# Antibody variants against a DUF7736 domain-containing protein

A lone tyrosine stands on a helix in the binding site of this DUF7736 domain-containing protein, with both acidic and hydrophobic side chains nearby. The binder is an antibody Fv.

Target sequence: MMDIQRLRNLTTGILHTDIGHVYEDIEAVTGKNGLMTHMIPNMLKAIEPWLKENVTDERYWNKVFDTEHQGEYSLPQPSESERDLMIQRFQAMPDPLLSQFT

Starting design: VH: EVQLVESGGGLVQPGGSLRLSCAASGFTFSLYSMNWVRQAPGKGLEWVGEIMFKAFNDTTHYAESVKGRFTISRDDSKNSLYLQMNSLKTEDTAVYYCARQTHPPGDPDPDPYLKDPWGQGTTVTVSS VL: DIVMTQTPLSLSVTPGQPASISCKSSQSLQYSNGKTFFNWVLQKPGQSPQRLIYEVSNRDSGVPDRFSGSGSGTDFTLKISRVEAEDVGVYYCMQFKSKSTFGQGTKLEIK

A model of the two together, with the target as the first chain:
Amino acid sequence: MMDIQRLRNLTTGILHTDIGHVYEDIEAVTGKNGLMTHMIPNMLKAIEPWLKENVTDERYWNKVFDTEHQGEYSLPQPSESERDLMIQRFQAMPDPLLSQFT
Amino acid sequence: EVQLVESGGGLVQPGGSLRLSCAASGFTFSLYSMNWVRQAPGKGLEWVGEIMFKAFNDTTHYAESVKGRFTISRDDSKNSLYLQMNSLKTEDTAVYYCARQTHPPGDPDPDPYLKDPWGQGTTVTVSS
Amino acid sequence: DIVMTQTPLSLSVTPGQPASISCKSSQSLQYSNGKTFFNWVLQKPGQSPQRLIYEVSNRDSGVPDRFSGSGSGTDFTLKISRVEAEDVGVYYCMQFKSKSTFGQGTKLEIK
């Protein structure tokens, strides 16, 4: 069971709870530890296809700051193959820090 | 070199409006959340609000003392942070600082050994 | 909101003597991934605030090793092993787990 306000951080891209929850929740979904802040934009994009398959209610995707959307959501644990695909997508993306050094 | 420069402070009457700007340089501005922090004369530091980095669609949060009156915005293409202050009160009199938010240890700040920058501040005086 | 409580609010210290500043938060500043959202900030007379110590115990560049930070969860301490004249100013603890907040400040003066 996952807090809906925390789930909304991931689905809407609008921060509803503490930023520290984003680190915990992305790491729980991907199984990857050591998430750094610069990785978050690409990680959110990498997990988005899986989230859309598992969080189908349009209310999660309305791009709205909604403190009234409360409760718990039964988010499944991704399979090993689903996690591999998330990491594969992430690794195919440009490193945002590389653009700082050109 | 990392720099933050605030501007736009001045003298304003209660109920008035003022817009502060913060010009950033020397780092990838869009990767960082930004803060406004103020300091009333002879007082301690008070957080005013924050604007999140681009992954969170510039989400803003405010201290209760300013909510509904102040608006934070950013323009990543201009490396600029803004504070629009409306319905100003005498208790809003302070030096206003912009500051880069450092989020957790191990974040690859492009230059992780530099101090987390604060600007020099801009003074807002609200008096009749 | 997370309340940060600093003690003492004022210190007067003979040069060469140690100083210790305590900060307590109303909620834990640590997440399950080990990250702790706590810094120390110094404002020297007539200057802008500057970060002194990040994530509890890590000194910023140029900060002398006589400064040390420690603590976990809700209890944090800044120690200066031998106070020097250049250490005068106001020391603030801060959290940035939720809507950044500061302690009241501890003014350090030389006797």

All structures and outcomes here are computed predictions, with no affinity measurements behind them. Binder residues are marked VH or VL and numbered sequentially along each chain, not by an antibody scheme.

## 1. VH T28S and VL S32I

If the starting design is given VH T28S and VL S32I, it is predicted to bind worse. Beforehand, VH T28 in CDR-H1 rests against target Q100, and VL S32 in CDR-L1 hydrogen-bonds to target E24 through backbone and side chain. Isoleucine lacks the hydroxyl, but the variant cannot be placed reliably and neither change can be blamed alone. The starting design remains the current lead.

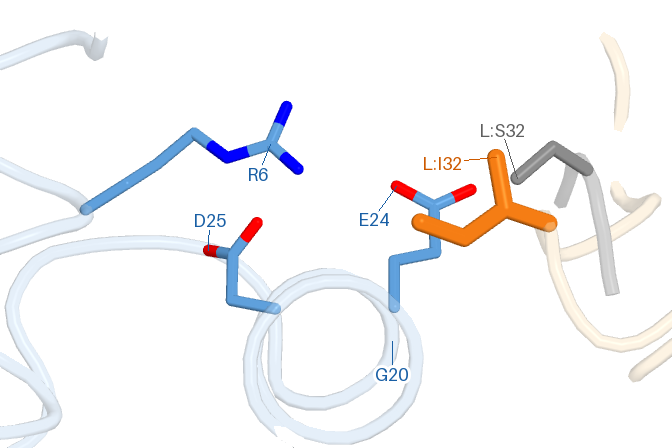
VL S32I, overlaid on the earlier pose near target G20, E24 and D25, with the old side chain gray, the new one orange and target residues blue. These views use one predicted model apiece and draw its polar contacts as dashes; the text follows the consensus of the predictions, so the two can differ.

## 2. VL S32G and VL K35R

Applied to the current lead, VL S32G and VL K35R are predicted to favor binding. The glycine retains only the backbone hydrogen bond to target E24. Like lysine, the arginine lies against target Y23, but it adds a salt bridge to target E27 and a hydrogen bond to the backbone of target L35. Its broad guanidinium group plausibly helps, though this variant does not separate the changes. Both are carried forward.

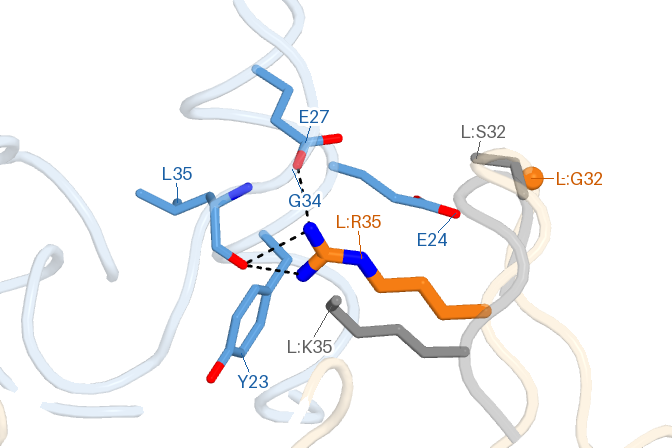
VL K35R and VL S32G beside target Y23, E24, E27 and L35.

## 3. VL N33T

VL N33T is a predicted loss for binding. The CDR-L1 asparagine sits against target E24. Threonine is shorter and branches near the backbone, which may suit this loop poorly, but there is no dependable pose to confirm that. Asparagine stays.

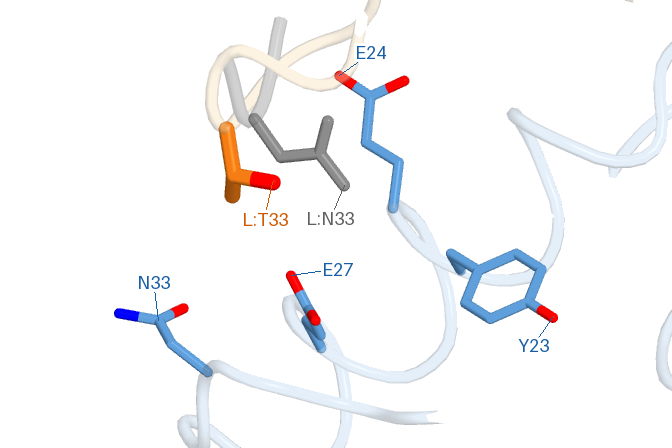
VL N33T with target Y23, E24 and E27.

## 4. VH H103Y

Given VH H103Y, the binder is expected to bind better. Either ring at this CDR-H3 position meets target I19 and Y23, while the backbone hydrogen-bonds to target T37. Elsewhere, VH L31 gains contact with target P41, and CDR-H3 loses contacts with target L35 and H38. The contacts do not settle the cause, although the larger ring may cover the hydrophobic surface more fully. The change joins the current lead.

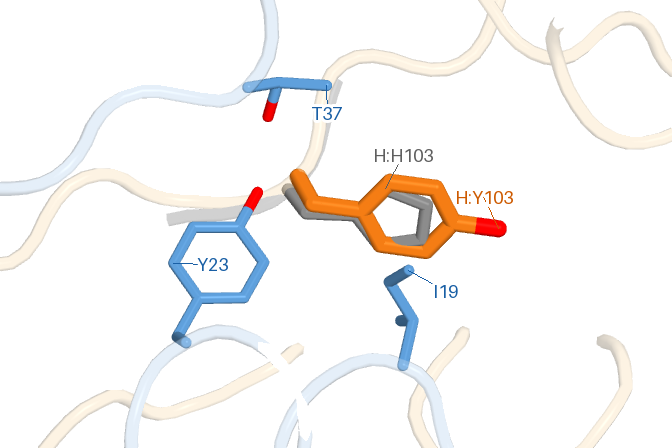
VH H103Y with target I19, Y23 and T37.

## 5. VH F53R

In the current lead, VH F53R is predicted to disfavor binding strongly. The CDR-H2 phenylalanine nestles among target I19, T37, I40 and P41. The variant yields no trustworthy pose, but placing a charge on this mostly nonpolar patch is probably costly. Phenylalanine is retained.

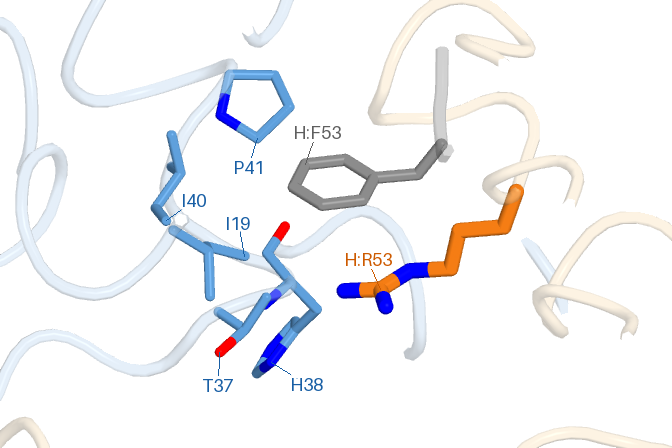
VH F53R among target I19, T37, I40 and P41.

## 6. VH F56R and VH T102L

VH F56R with VH T102L is a large computed loss for binding. In the current lead, VH F56 of CDR-H2 occupies a pocket lined by target N9, G13, I14, L15, I19, V22 and I40, whereas VH T102 of CDR-H3 only grazes target T37. A charge in that pocket is the likelier cause, but the changes come together and the new pose is uncertain. Neither is kept.

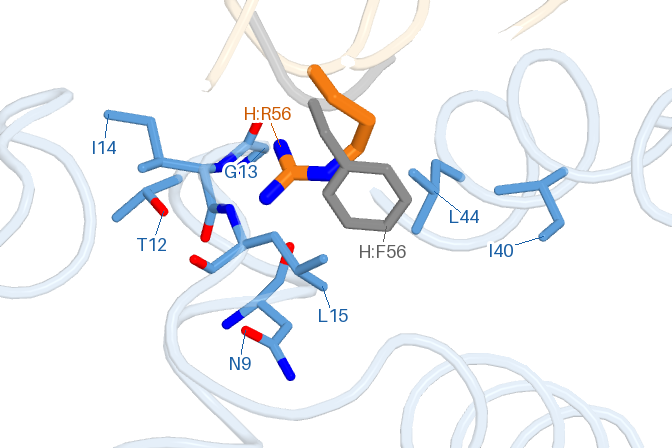
VH F56R, overlaid on the earlier pose, among target N9, G13, I14, L15 and I40.

## 7. VH P104L

With VH P104L, the binder is expected to bind worse. The CDR-H3 proline just brushes target Y23, while leucine reaches target Y23, L35 and M36. Further contacts appear elsewhere, but VH F53 loses target T37. More contact is evidently no guarantee of improvement, and proline's hold on the loop shape may matter more. Proline stays.

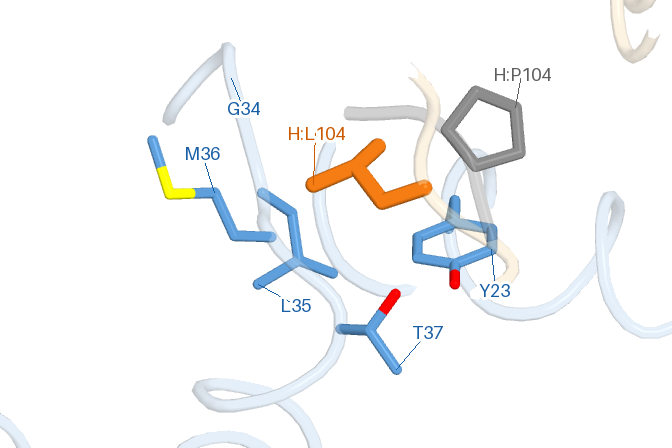
VH P104L near target Y23, L35 and M36.

## 8. VL R35K

Applied to the current lead, VL R35K disfavors binding in the prediction. Arginine engages target Y23, E27 and the L35 backbone, whereas the restored lysine finds no lasting partner, and VL N33 also loses target E24. Since the charge is unchanged, arginine's reach and hydrogen-bonding geometry appear to matter. It is retained.

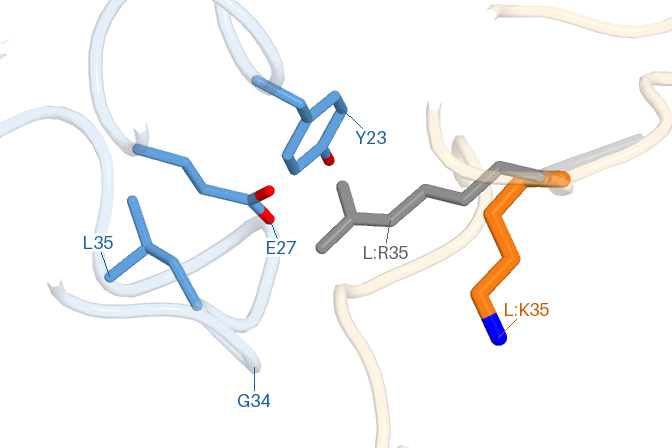
VL R35K beside target Y23, E27 and L35.

## 9. VH P105G

VH P105G is a large predicted gain for binding. The CDR-H3 proline leans on target M36, while glycine only skims target L35 and M36. VL S98 gains a hydrogen bond to target D18, but VH L31 and VH F53 lose target P41, and VH N57 loses its bond to the target T12 backbone. These contacts hardly explain so large a gain; glycine may let the loop settle with less strain. This variant becomes the current lead.

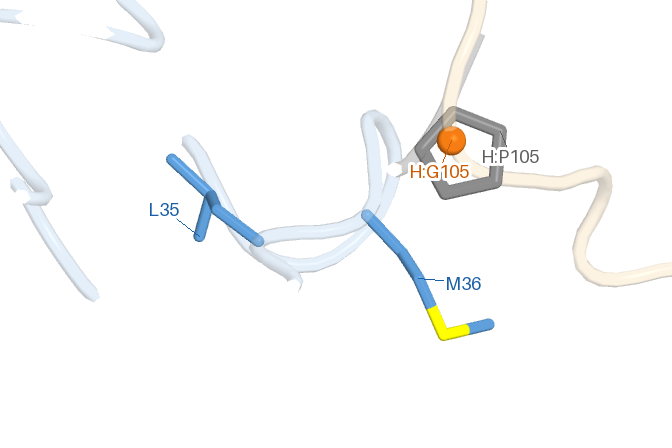
VH P105G next to target L35 and M36.

## 10. VH M52F

If given VH M52F, the binder is expected to bind about as before. Both side chains at this CDR-H2 position cover target L15 and I19, suggesting that either hydrophobic shape serves. Meanwhile, VH F56 loses target I40, and VH K54 approaches the like-charged target K45. The current lead keeps methionine.

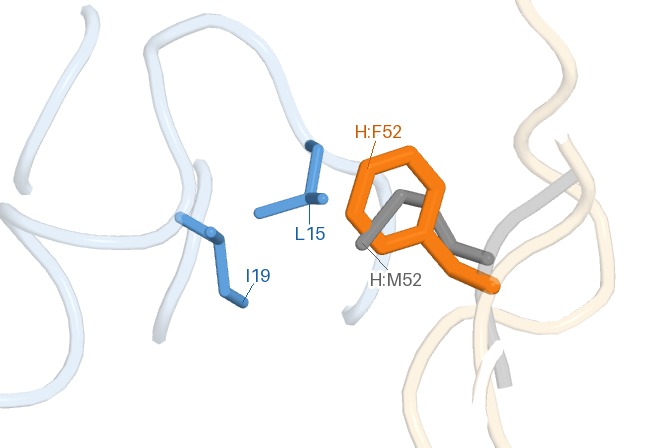
VH M52F with target L15 and I19.

## 11. VH G106S

Introduced into the current lead, VH G106S is computed to disfavor binding. The CDR-H3 glycine has no persistent target contact, and serine makes only a glancing one with target G34. VH F56 loses target I19 and VH P108 loses target H38, so a side chain here may disturb how the binder sits. Glycine stays.

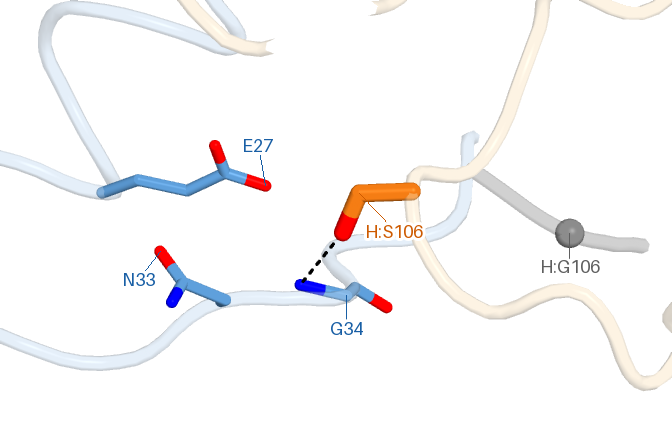
VH G106S near target E27, N33 and G34, with the old binder overlaid on the new pose.

## 12. VH A55Q and VL S98N

VH A55Q with VL S98N is predicted to be roughly binding-neutral. In CDR-H2, glutamine keeps alanine's contact with target P41 and extends to target L44. In CDR-L3, asparagine preserves serine's hydrogen bond to target D18 and also rests against it. VH F56, however, loses target I40. The changes may each be tolerated or may cancel, and neither is carried forward.

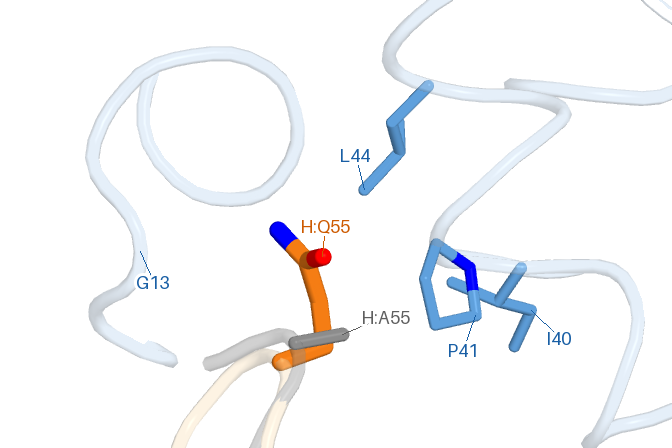
VH A55Q near target I40, P41 and L44.

## 13. VL R35V

Given VL R35V, the binder is expected to bind far worse. Short, uncharged valine replaces none of arginine's interactions with target Y23, E27 and L35. VL N33 also loses its hydrogen bond to target E27, and VH F53 leaves target I40. A new bond from VL Y31 to target D18 apparently cannot compensate, and arginine stays.

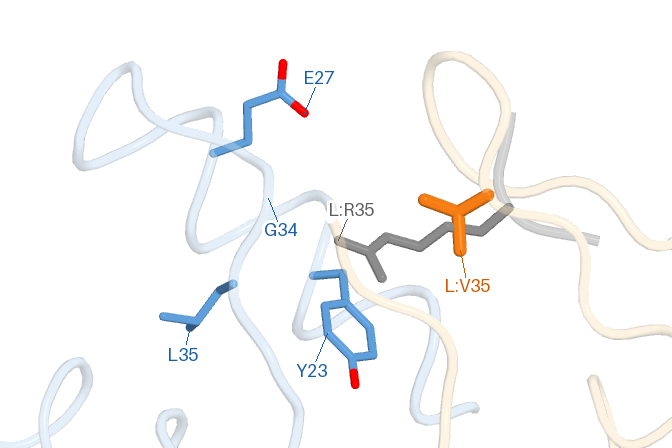
VL R35V beside target Y23, E27 and L35.

## 14. VH F56I

Applied to the current lead, VH F56I is predicted to disfavor binding. Phenylalanine spans target G13, I14, L15, I19, V22, I40 and L44, of which isoleucine reaches only G13 and L15. VH M52 also loses target I19. Hydrophobicity alone seems insufficient without the ring's length and bulk, so the change is dropped.

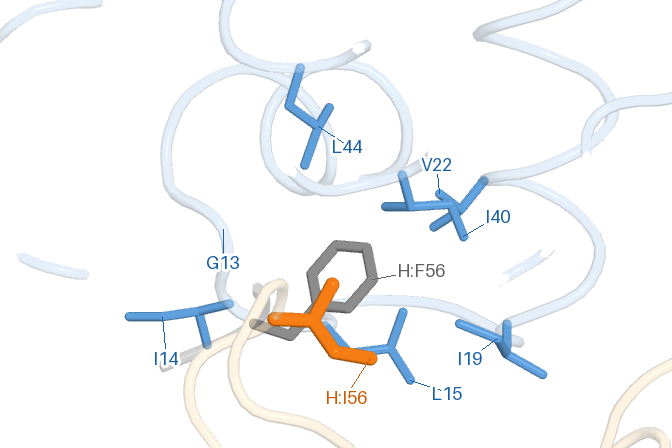
VH F56I among target G13, L15, I19, V22, I40 and L44.

## 15. VH Y103K

VH Y103K is a large predicted loss for binding. Tyrosine lies against target I19 and Y23, while lysine meets target T37 instead. VH P104 and VH P108 pick up target Y23 and M36 respectively, but VH F56 loses target I40. A flexible, charged chain is probably a poor substitute for a ring on this surface. Tyrosine is retained.

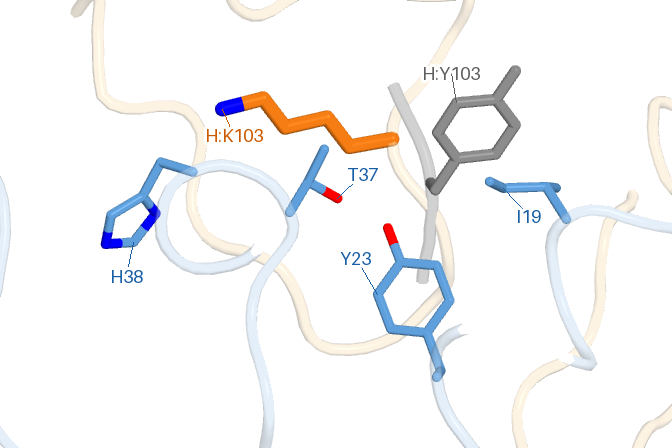
VH Y103K with target I19, Y23, T37 and H38.

## 16. VL N33A

If the binder is given VL N33A, it is expected to bind far worse. In the current lead, the asparagine hydrogen-bonds to target E27, whereas alanine makes no stable contact. Although VL Y31 gains a hold on target D18, the amide seems an important partner for the glutamate. Asparagine stays.

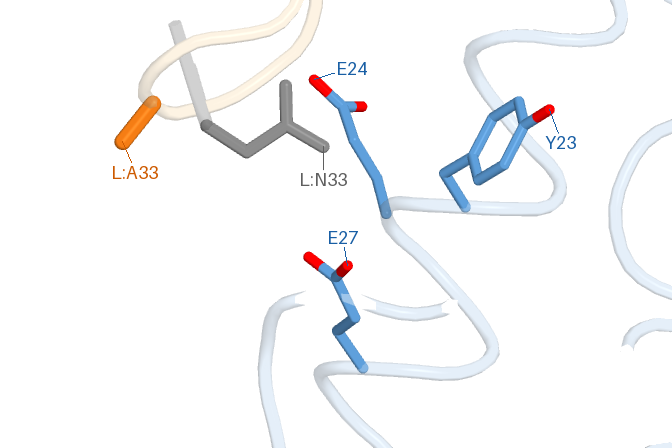
VL N33A with target Y23, E24 and E27.

## 17. VL Y31F and VL S98Q

Together, VL Y31F and VL S98Q are computed to disfavor binding strongly. The CDR-L1 ring keeps target G20 and H21 but trades E24 for D18. Glutamine touches target D18 without serine's hydrogen bond. Phenylalanine also lacks the hydroxyl that lets VL Y31 bond to this aspartate in several other variants, so the acid may be left without a polar partner. Neither change is tested alone, and neither is kept.

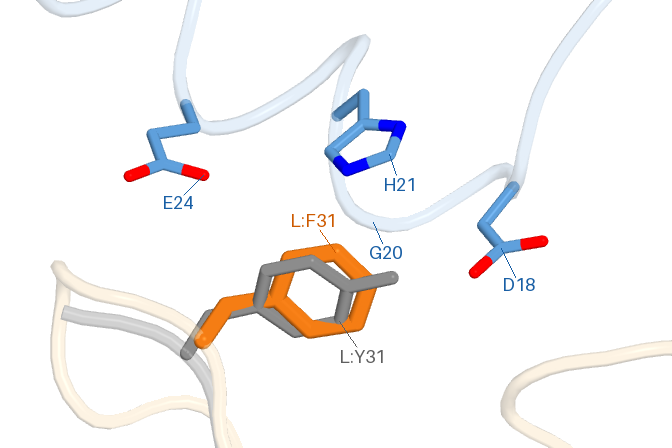
VL Y31F near target D18, G20, H21 and E24.

## The final design and what the target wants

The best design overall is variant 9, which carries VL S32G, VL K35R, VH H103Y and VH P105G and is predicted to bind far better than the start.

Final design: VH: EVQLVESGGGLVQPGGSLRLSCAASGFTFSLYSMNWVRQAPGKGLEWVGEIMFKAFNDTTHYAESVKGRFTISRDDSKNSLYLQMNSLKTEDTAVYYCARQTYPGGDPDPDPYLKDPWGQGTTVTVSS VL: DIVMTQTPLSLSVTPGQPASISCKSSQSLQYGNGRTFFNWVLQKPGQSPQRLIYEVSNRDSGVPDRFSGSGSGTDFTLKISRVEAEDVGVYYCMQFKSKSTFGQGTKLEIK

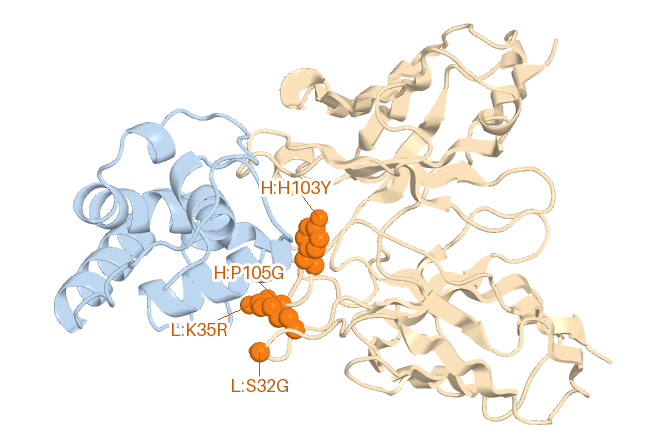
The final complex, with the target pale blue, the binder pale orange and side chains that differ from the start as orange spheres.

On the hydrophobic part of the site, the predictions favor aromatic rings: VH F56 in the pocket around target L15, V22 and I40, VH F53 against target I19, T37 and I40, and VH Y103 against target I19 and Y23. VH position 52 accepts methionine or phenylalanine.

Along the acidic part, they favor well-placed hydrogen-bond donors: VL R35 and VL N33 for target E27, the VL G32 backbone for target E24, and VL S98, with VL Y31 nearby, for target D18. In CDR-H3, they prefer VH P104 followed by VH G105 and VH G106, probably for loop shape.

The predictions argue against positive charges in place of the VH rings, a smaller side chain at VH 56, added bulk at VH 104 or 106, and changes that strip polar partners from target E27 or D18, even one as conservative as VL R35K.